The binder covered a largely helical patch on a bacterial decarboxylase, where nonpolar and aromatic side chains lay between charged ones, with a strand along one edge. All structures and binding outcomes here were computed, not measured.

Target: MPDPAGPSGSELITALKISGVRHIAALPDITTSDGLLWPLSKDPELTLIRLSKEDEGVSICAALSYCEKRAVLLMQQTGLMDSLNNVRAVGCEYEQPVCMLVGLLGKEVDKAPIESASFGVRIIEPVLDAMEIDHILIDGPGDVAHLPAAIDRAYETSRPMVALLGRQVQP

Starting binder: GDERRKQAEKRVKIFLFHKKTLERLAKEDPDNTKIYEDIAEDLKEQMKRLYGDDPEAMKIVNS

Here is the predicted structure of the unmutated complex.
Amino acid sequence: MPDPAGPSGSELITALKISGVRHIAALPDITTSDGLLWPLSKDPELTLIRLSKEDEGVSICAALSYCEKRAVLLMQQTGLMDSLNNVRAVGCEYEQPVCMLVGLLGKEVDKAPIESASFGVRIIEPVLDAMEIDHILIDGPGDVAHLPAAIDRAYETSRPMVALLGRQVQP
Amino acid sequence: GDERRKQAEKRVKIFLFHKKTLERLAKEDPDNTKIYEDIAEDLKEQMKRLYGDDPEAMKIVNS
Repeated sequence: MPDPAGPSGSELITALKISGVRHIAALPDITTSDGLLWPLSKDPELTLIRLSKEDEGVSICAALSYCEKRAVLLMQQTGLMDSLNNVRAVGCEYEQPVCMLVGLLGKEVDKAPIESASFGVRIIEPVLDAMEIDHILIDGPGDVAHLPAAIDRAYETSRPMVALLGRQVQP
Repeated sequence: GDERRKQAEKRVKIFLFHKKTLERLAKEDPDNTKIYEDIAEDLKEQMKRLYGDDPEAMKIVNS
């Protein structure tokens, strides 16, 4: 039986553009590299800021929001864990709308993140809940439709938001 | 009034935080220096739009 398909990279890019996003801060992520990061790097409407440290992407997105420019930070769940103190300080306490797309490397296609055998995957949603951070799961292709509303909520409420990518993004 | 002054002080504090961060990034991440400098200029222009009639705020913004 073939594995269920993950979200479309082209649909993710369209959703970002519809939401007014024009800046992407990014670190490479296996879940997203072929389907999302590569096409983003070639899109002339988008500015890609390639980083070596994830927590700097939090700061960059927050600074851009202060200029009324929408941005997202693309990373893996380990980068989110490395960035949590900056998300707390900048996103939560300074009330900045830091939008993050987070690949869940190692999540099983047929499981919700909380049900994963991977500890690093299983803990992500409880951590976000403890920090009161808005989050959604983008697992199958139909879930991409929820991304614009989640981005709008972040900017309208001036709060961080995490969209979790639960499957390999398709080219 | 007093509420406007408090809001301006908060906004200027966060502006200074972002400006300092971008100045550090421009030095530490030379591949993206122009991007950080462009964002820093955009921040200054946004503060000018919001608080251009507030001389105390503008002294800090222009410093």

Two binder helices lay across the patch. Each mutant was built on the current lead, initially this starting design, and compared with it.

The first mutant was R11K/N32Q written out by residue as R11→K/N32→Q. Binder R11 lay against target Y66 and made a backbone hydrogen bond with it, while loop residue N32 touched target I49 and bonded to the backbone of R50. Predicted engagement was comparable, and the lead stood. K11 and Q32 preserved both hydrogen bonds, probably explaining the tolerance.

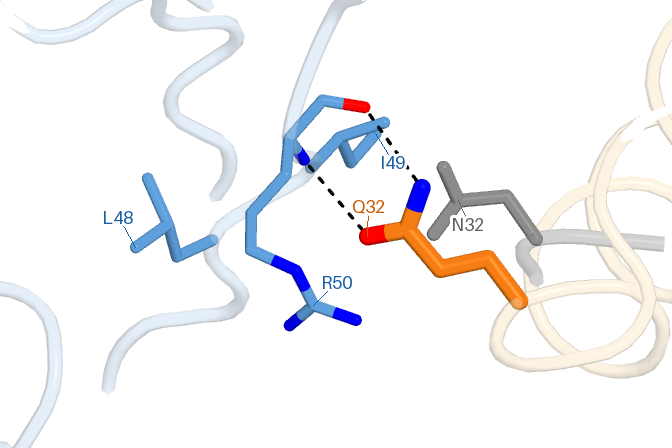
N32→Q beside target I49 and R50, with the old side chain gray, the new one orange and target residues blue. The close-ups each come from a single predicted structure, whose polar contacts are dashed; the text counts only contacts that most of the models share.

Next came D42→G/Q46→V on the second helix. D42 touched target C67 and formed a salt bridge with K69; Q46 hydrogen-bonded to target E68. Modelled association was favored, making this the current lead. G42 only grazed C67, but V46 rested against C67 and E68, and binder R49 gained a salt bridge to E68. Nonpolar contact and the new charge pair may have outweighed the lost bonds.

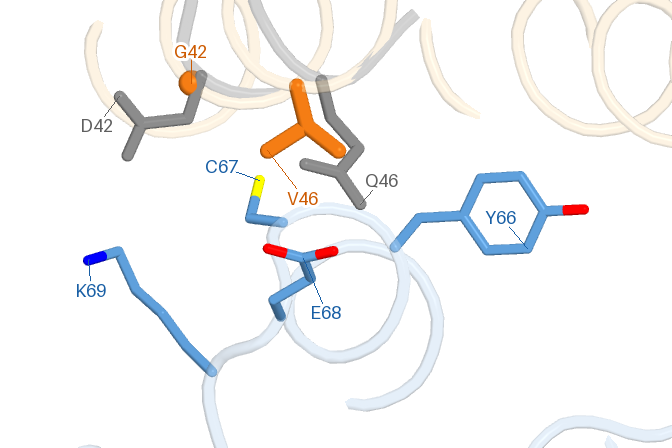
D42→G/Q46→V near target C67, E68 and K69.

In R11→W/L50→K, the arginine had lain against target Y66 and the leucine had brushed target E68. The model expected binding to rise, and both changes were carried forward. W11 kept the Y66 contact and backbone bond, while K50 remained peripheral. Binder K13 reached target Y94, H18 bonded to target Q96, and M47 met Y66, although L22 lost target A63 and V46 lost E68. A broad indole plausibly suited the tyrosine, but neither change was tested alone.

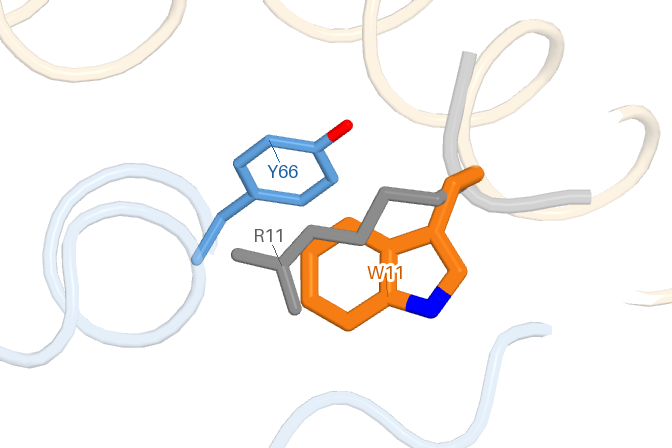
R11→W beside target Y66.

K19→R/D38→E altered two residues without lasting target contact. With these applied, predicted binding stayed flat, and the lead was kept. Both replacements preserved charge and also stayed clear of the target.

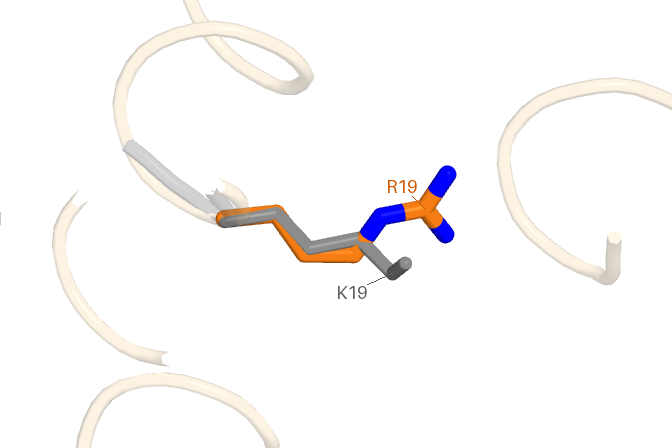
K19→R, with no target residue near enough to draw.

E37→K/K48→Q likewise involved positions outside the interface. Introducing them left computed affinity about the same, so neither was adopted. No steady contact appeared, suggesting that charge mattered little there.

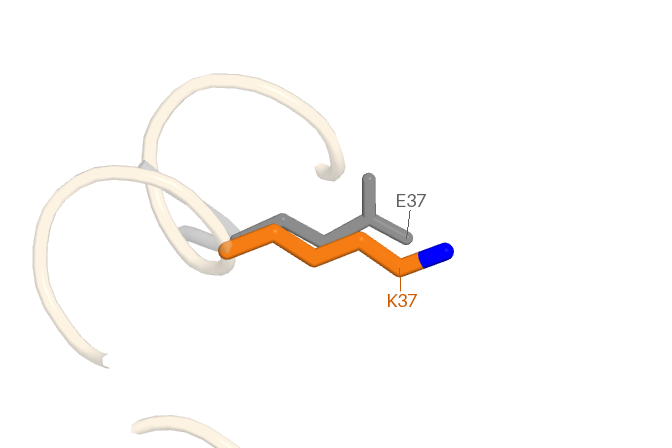
E37→K, with no target residue within drawing range.

N32→E/M47→F replaced the loop's hydrogen bond partner for target R50 and the methionine against target Y66. Predicted engagement was greatly reduced. E32 traded the backbone bond for a salt bridge with R50, F47 lost Y66, and the first helix shed contacts with Y66 and Y94. The new charge pair apparently could not offset the disturbed aromatic patch.

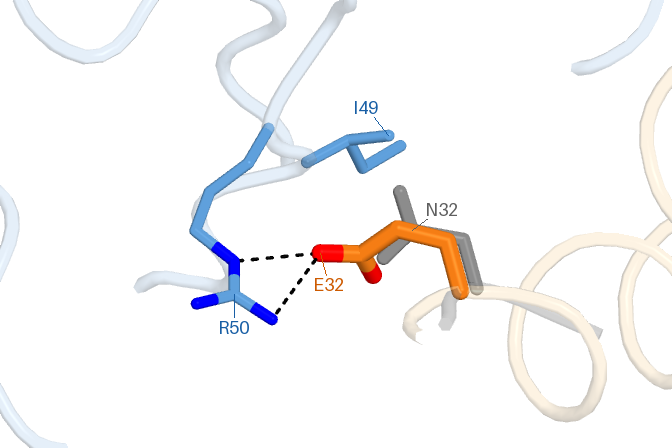
N32→E beside target I49 and R50.

In F17→H/P55→K, F17 had rested on target V90 and Y94, while P55 had no steady contact. Modelled association was disfavored. H17 merely skimmed V90, K55 made no lasting contact, and binder K10 lost its salt bridge to target E95. Histidine was probably too small and polar for this site, though removing the proline could have contributed.

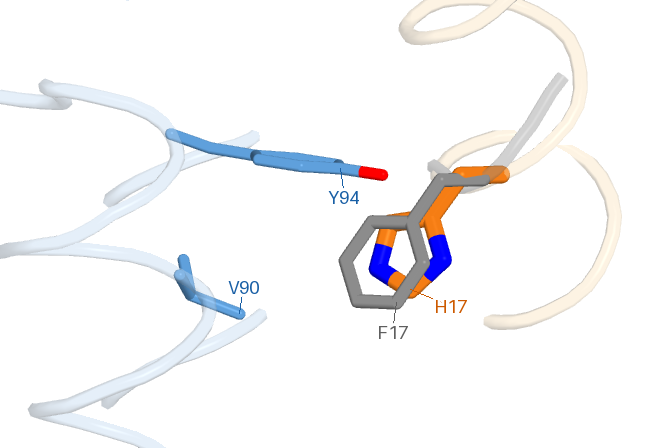
F17→H near target V90 and Y94.

I14→L/F17→Y changed the residue between target Y66 and Y94 and, again, the ring against V90 and Y94. The model expected binding to hold, and the lead remained. Both replacements kept their partners, suggesting that similar nonpolar bulk sufficed. Binder H18 lost its bond to target Q96 without evident cost.

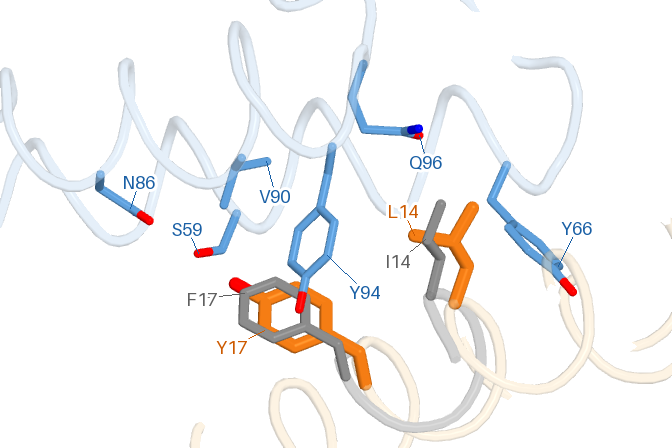
I14→L/F17→Y among target Y66, V90, Y94 and Q96.

Y36→V/R49→N replaced a ring touching target I60 and the arginine paired with target E68. Predicted binding went down sharply. Neither shorter side chain kept a steady contact, and the first helix loosened around target Y66 and Y94. Reach may have mattered at either position or both.

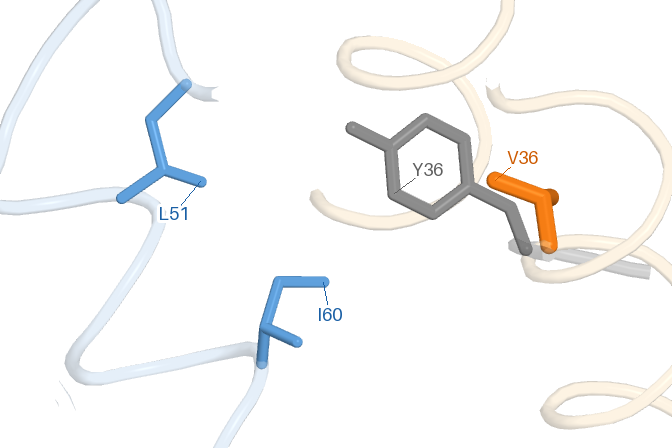
Y36→V near target L51 and I60.

In M47→Q/K50→N, M47 had met target Y66 and K50 had only brushed target E68. The pair lowered computed affinity substantially. Q47 lost Y66, as phenylalanine had, while N50 stayed marginal. Methionine's flexible, nonpolar chain may have fitted where neither a ring nor an amide did.

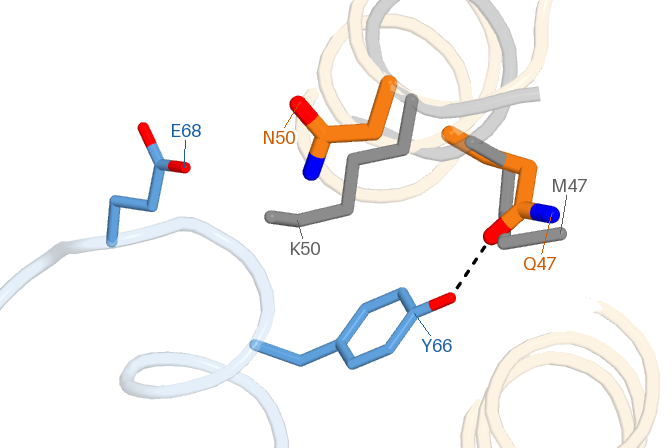
M47→Q/K50→N near target Y66 and E68.

I35→N/Y36→G altered neighbors that covered target I49 and I60. Predicted engagement was much poorer, and the binder could not be placed reliably. Removing two hydrophobic side chains and putting glycine into the helix were plausible causes, but the new contacts were unknown.

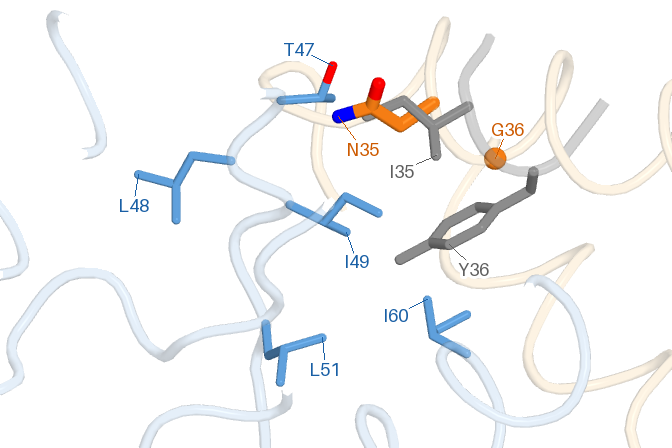
I35→N/Y36→G near target I49, L51 and I60.

L25→E/N32→G changed a leucine against target E56 and I60, along with the asparagine bonded to target R50. Modelled association was strongly disfavored, with no trustworthy bound structure. A glutamate might have been repelled by E56, and glycine offered no side chain for hydrogen bonding.

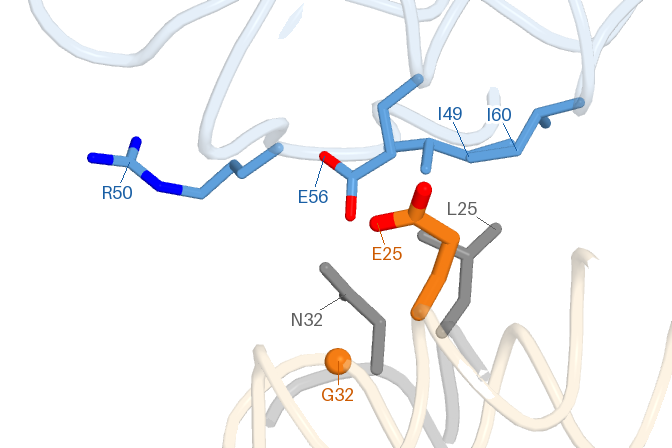
L25→E/N32→G near target R50, E56 and I60.

In K10→P/I14→L, K10 had paired with target E95 and I14 had touched target Y66 and Y94. The model expected binding to fall. P10 lost the salt bridge, and L14 shifted from Y94 to Q96. Since L14 had been tolerated earlier, proline was the likelier cause, removing a charge and perhaps distorting the helix.

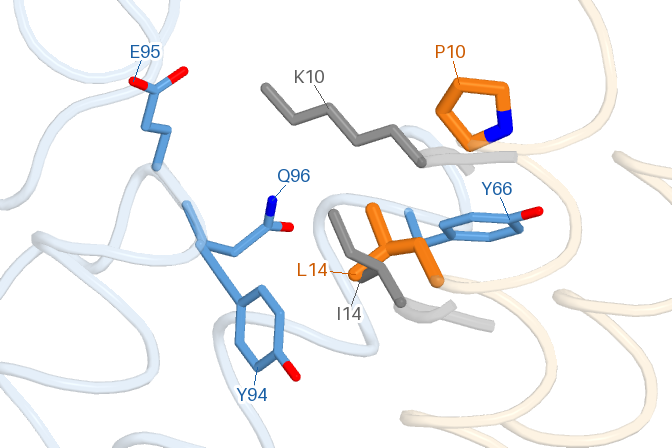
K10→P/I14→L near target Y66, Y94, E95 and Q96.

F15→L/N32→S replaced a ring that just reached target Y66 and the loop residue bonded to target R50. Predicted binding dropped steeply, and the binder's placement was uncertain. Serine may have been too short to keep the bond that asparagine and glutamine made, or F15 may have supported the fold.

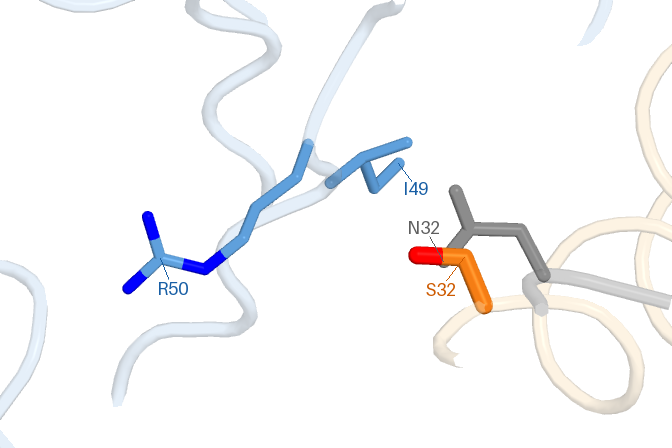
N32→S beside target I49 and R50.

I39→N/R49→I changed the residue lying on target A63 and L64 and the salt bridge partner of target E68. This lowered computed affinity greatly and gave no dependable pose. An amide facing nonpolar residues and a hydrocarbon facing an acid were both plausible mismatches.

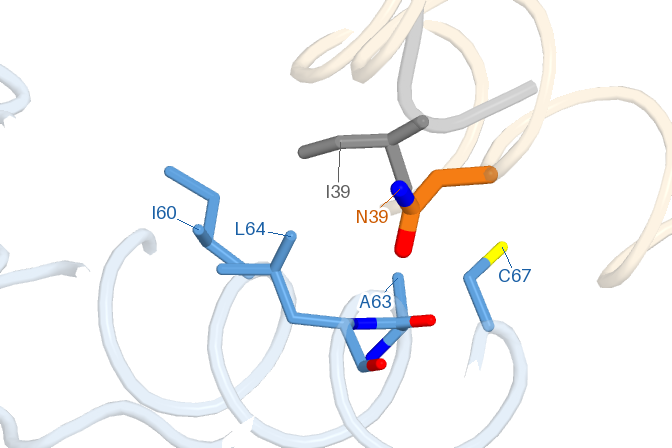
I39→N near target A63 and L64.

In K13→W/V46→W, the old residues had touched target Y94 and C67, respectively. Predicted engagement was far weaker. W13 hardly reached Y94, while W46 left C67 for target Y66 and E68, hydrogen-bonding to the latter. The bulky rings may have fitted poorly, though the contacts did not explain so large a drop.

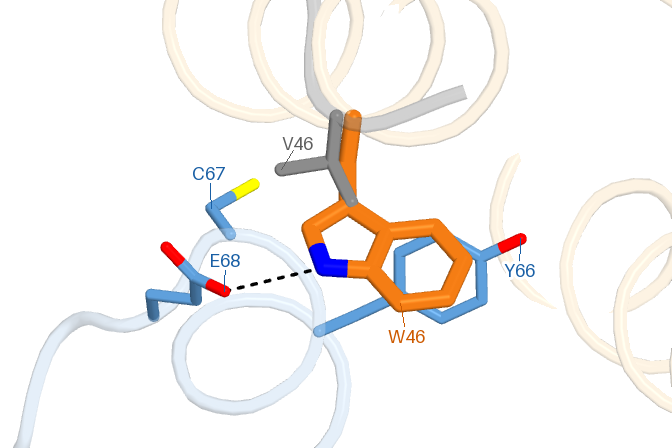
V46→W beside target Y66, C67 and E68.

K13→R/L43→Y replaced the lysine against target Y94 and a leucine against target Y66 and C67. Modelled association was heavily disfavored. R13 lost Y94; Y43 kept both partners, but binder W11, F17 and H18 lost interactions with the target tyrosines. The larger residue at 43 may have pushed the first helix aside.

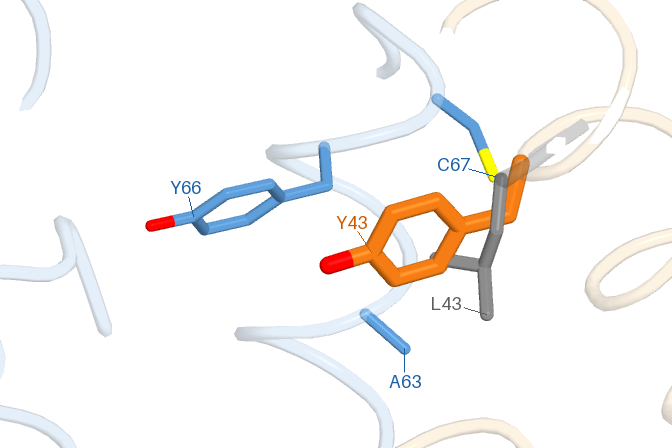
L43→Y beside target A63, Y66 and C67.

W11→Y/Y36→V changed the aromatics against target Y66 and I60. The model expected binding to fall a long way. Y11 still touched Y66 but lacked the backbone bond, and V36 again lost I60. Every mutant that shortened position 36 had fared poorly, pointing to its ring, although another change always accompanied it.

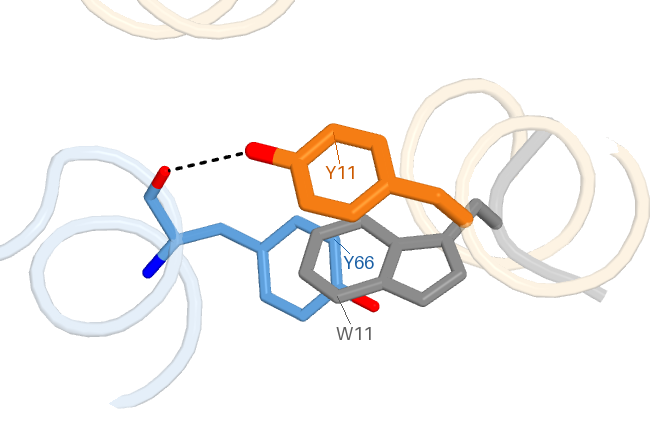
W11→Y beside target Y66.

In I35→L/R49→G, I35 had covered target I49 and binder R49 had paired with target E68. Predicted binding went down markedly. L35 kept its contact, whereas G49 had none. As in the other replacements of R49, the lost salt bridge was a likely contributor, here perhaps compounded by a less stable helix.

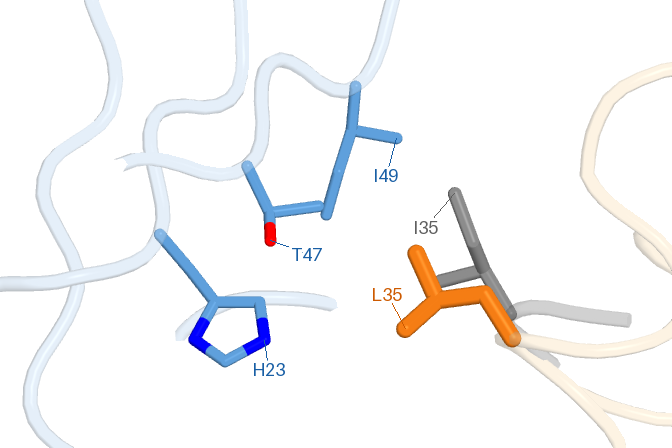
I35→L near target H23, T47 and I49.

The best design overall carried R11→W/D42→G/Q46→V/L50→K. It was predicted to bind far better than the start, with a confidently modelled interface.

Final binder: GDERRKQAEKWVKIFLFHKKTLERLAKEDPDNTKIYEDIAEGLKEVMKRKYGDDPEAMKIVNS

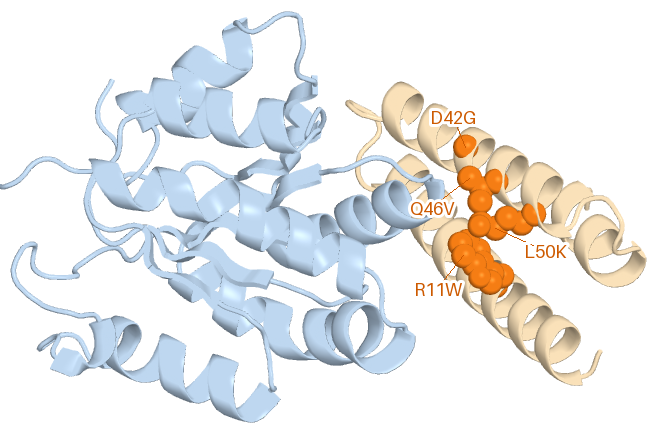
The final complex, with the target pale blue, the binder pale orange and side chains differing from the start as orange spheres.

The predictions favored a nonpolar center around target Y66 and Y94: tryptophan at binder position 11, isoleucine or leucine at 14, phenylalanine or tyrosine at 17, leucine at 43 and methionine at 47, with K13 and H18 alongside. Binder L25, I35, Y36, I39 and V46 extended this cover over target I49, I60, A63, L64 and C67. At the rim, the favored design paired binder K10, R24 and R49 with target E95, E56 and E68, and an amide at 32 reached the backbone of target R50.

Because changes came in pairs, these preferences remained inferences. The predictions argued against shrinking the hydrophobic contacts or making them polar, enlarging 13, 43 or 46, placing proline at 10, and removing R49, while positions 19, 37, 38 and 48 tolerated the polar swaps tried.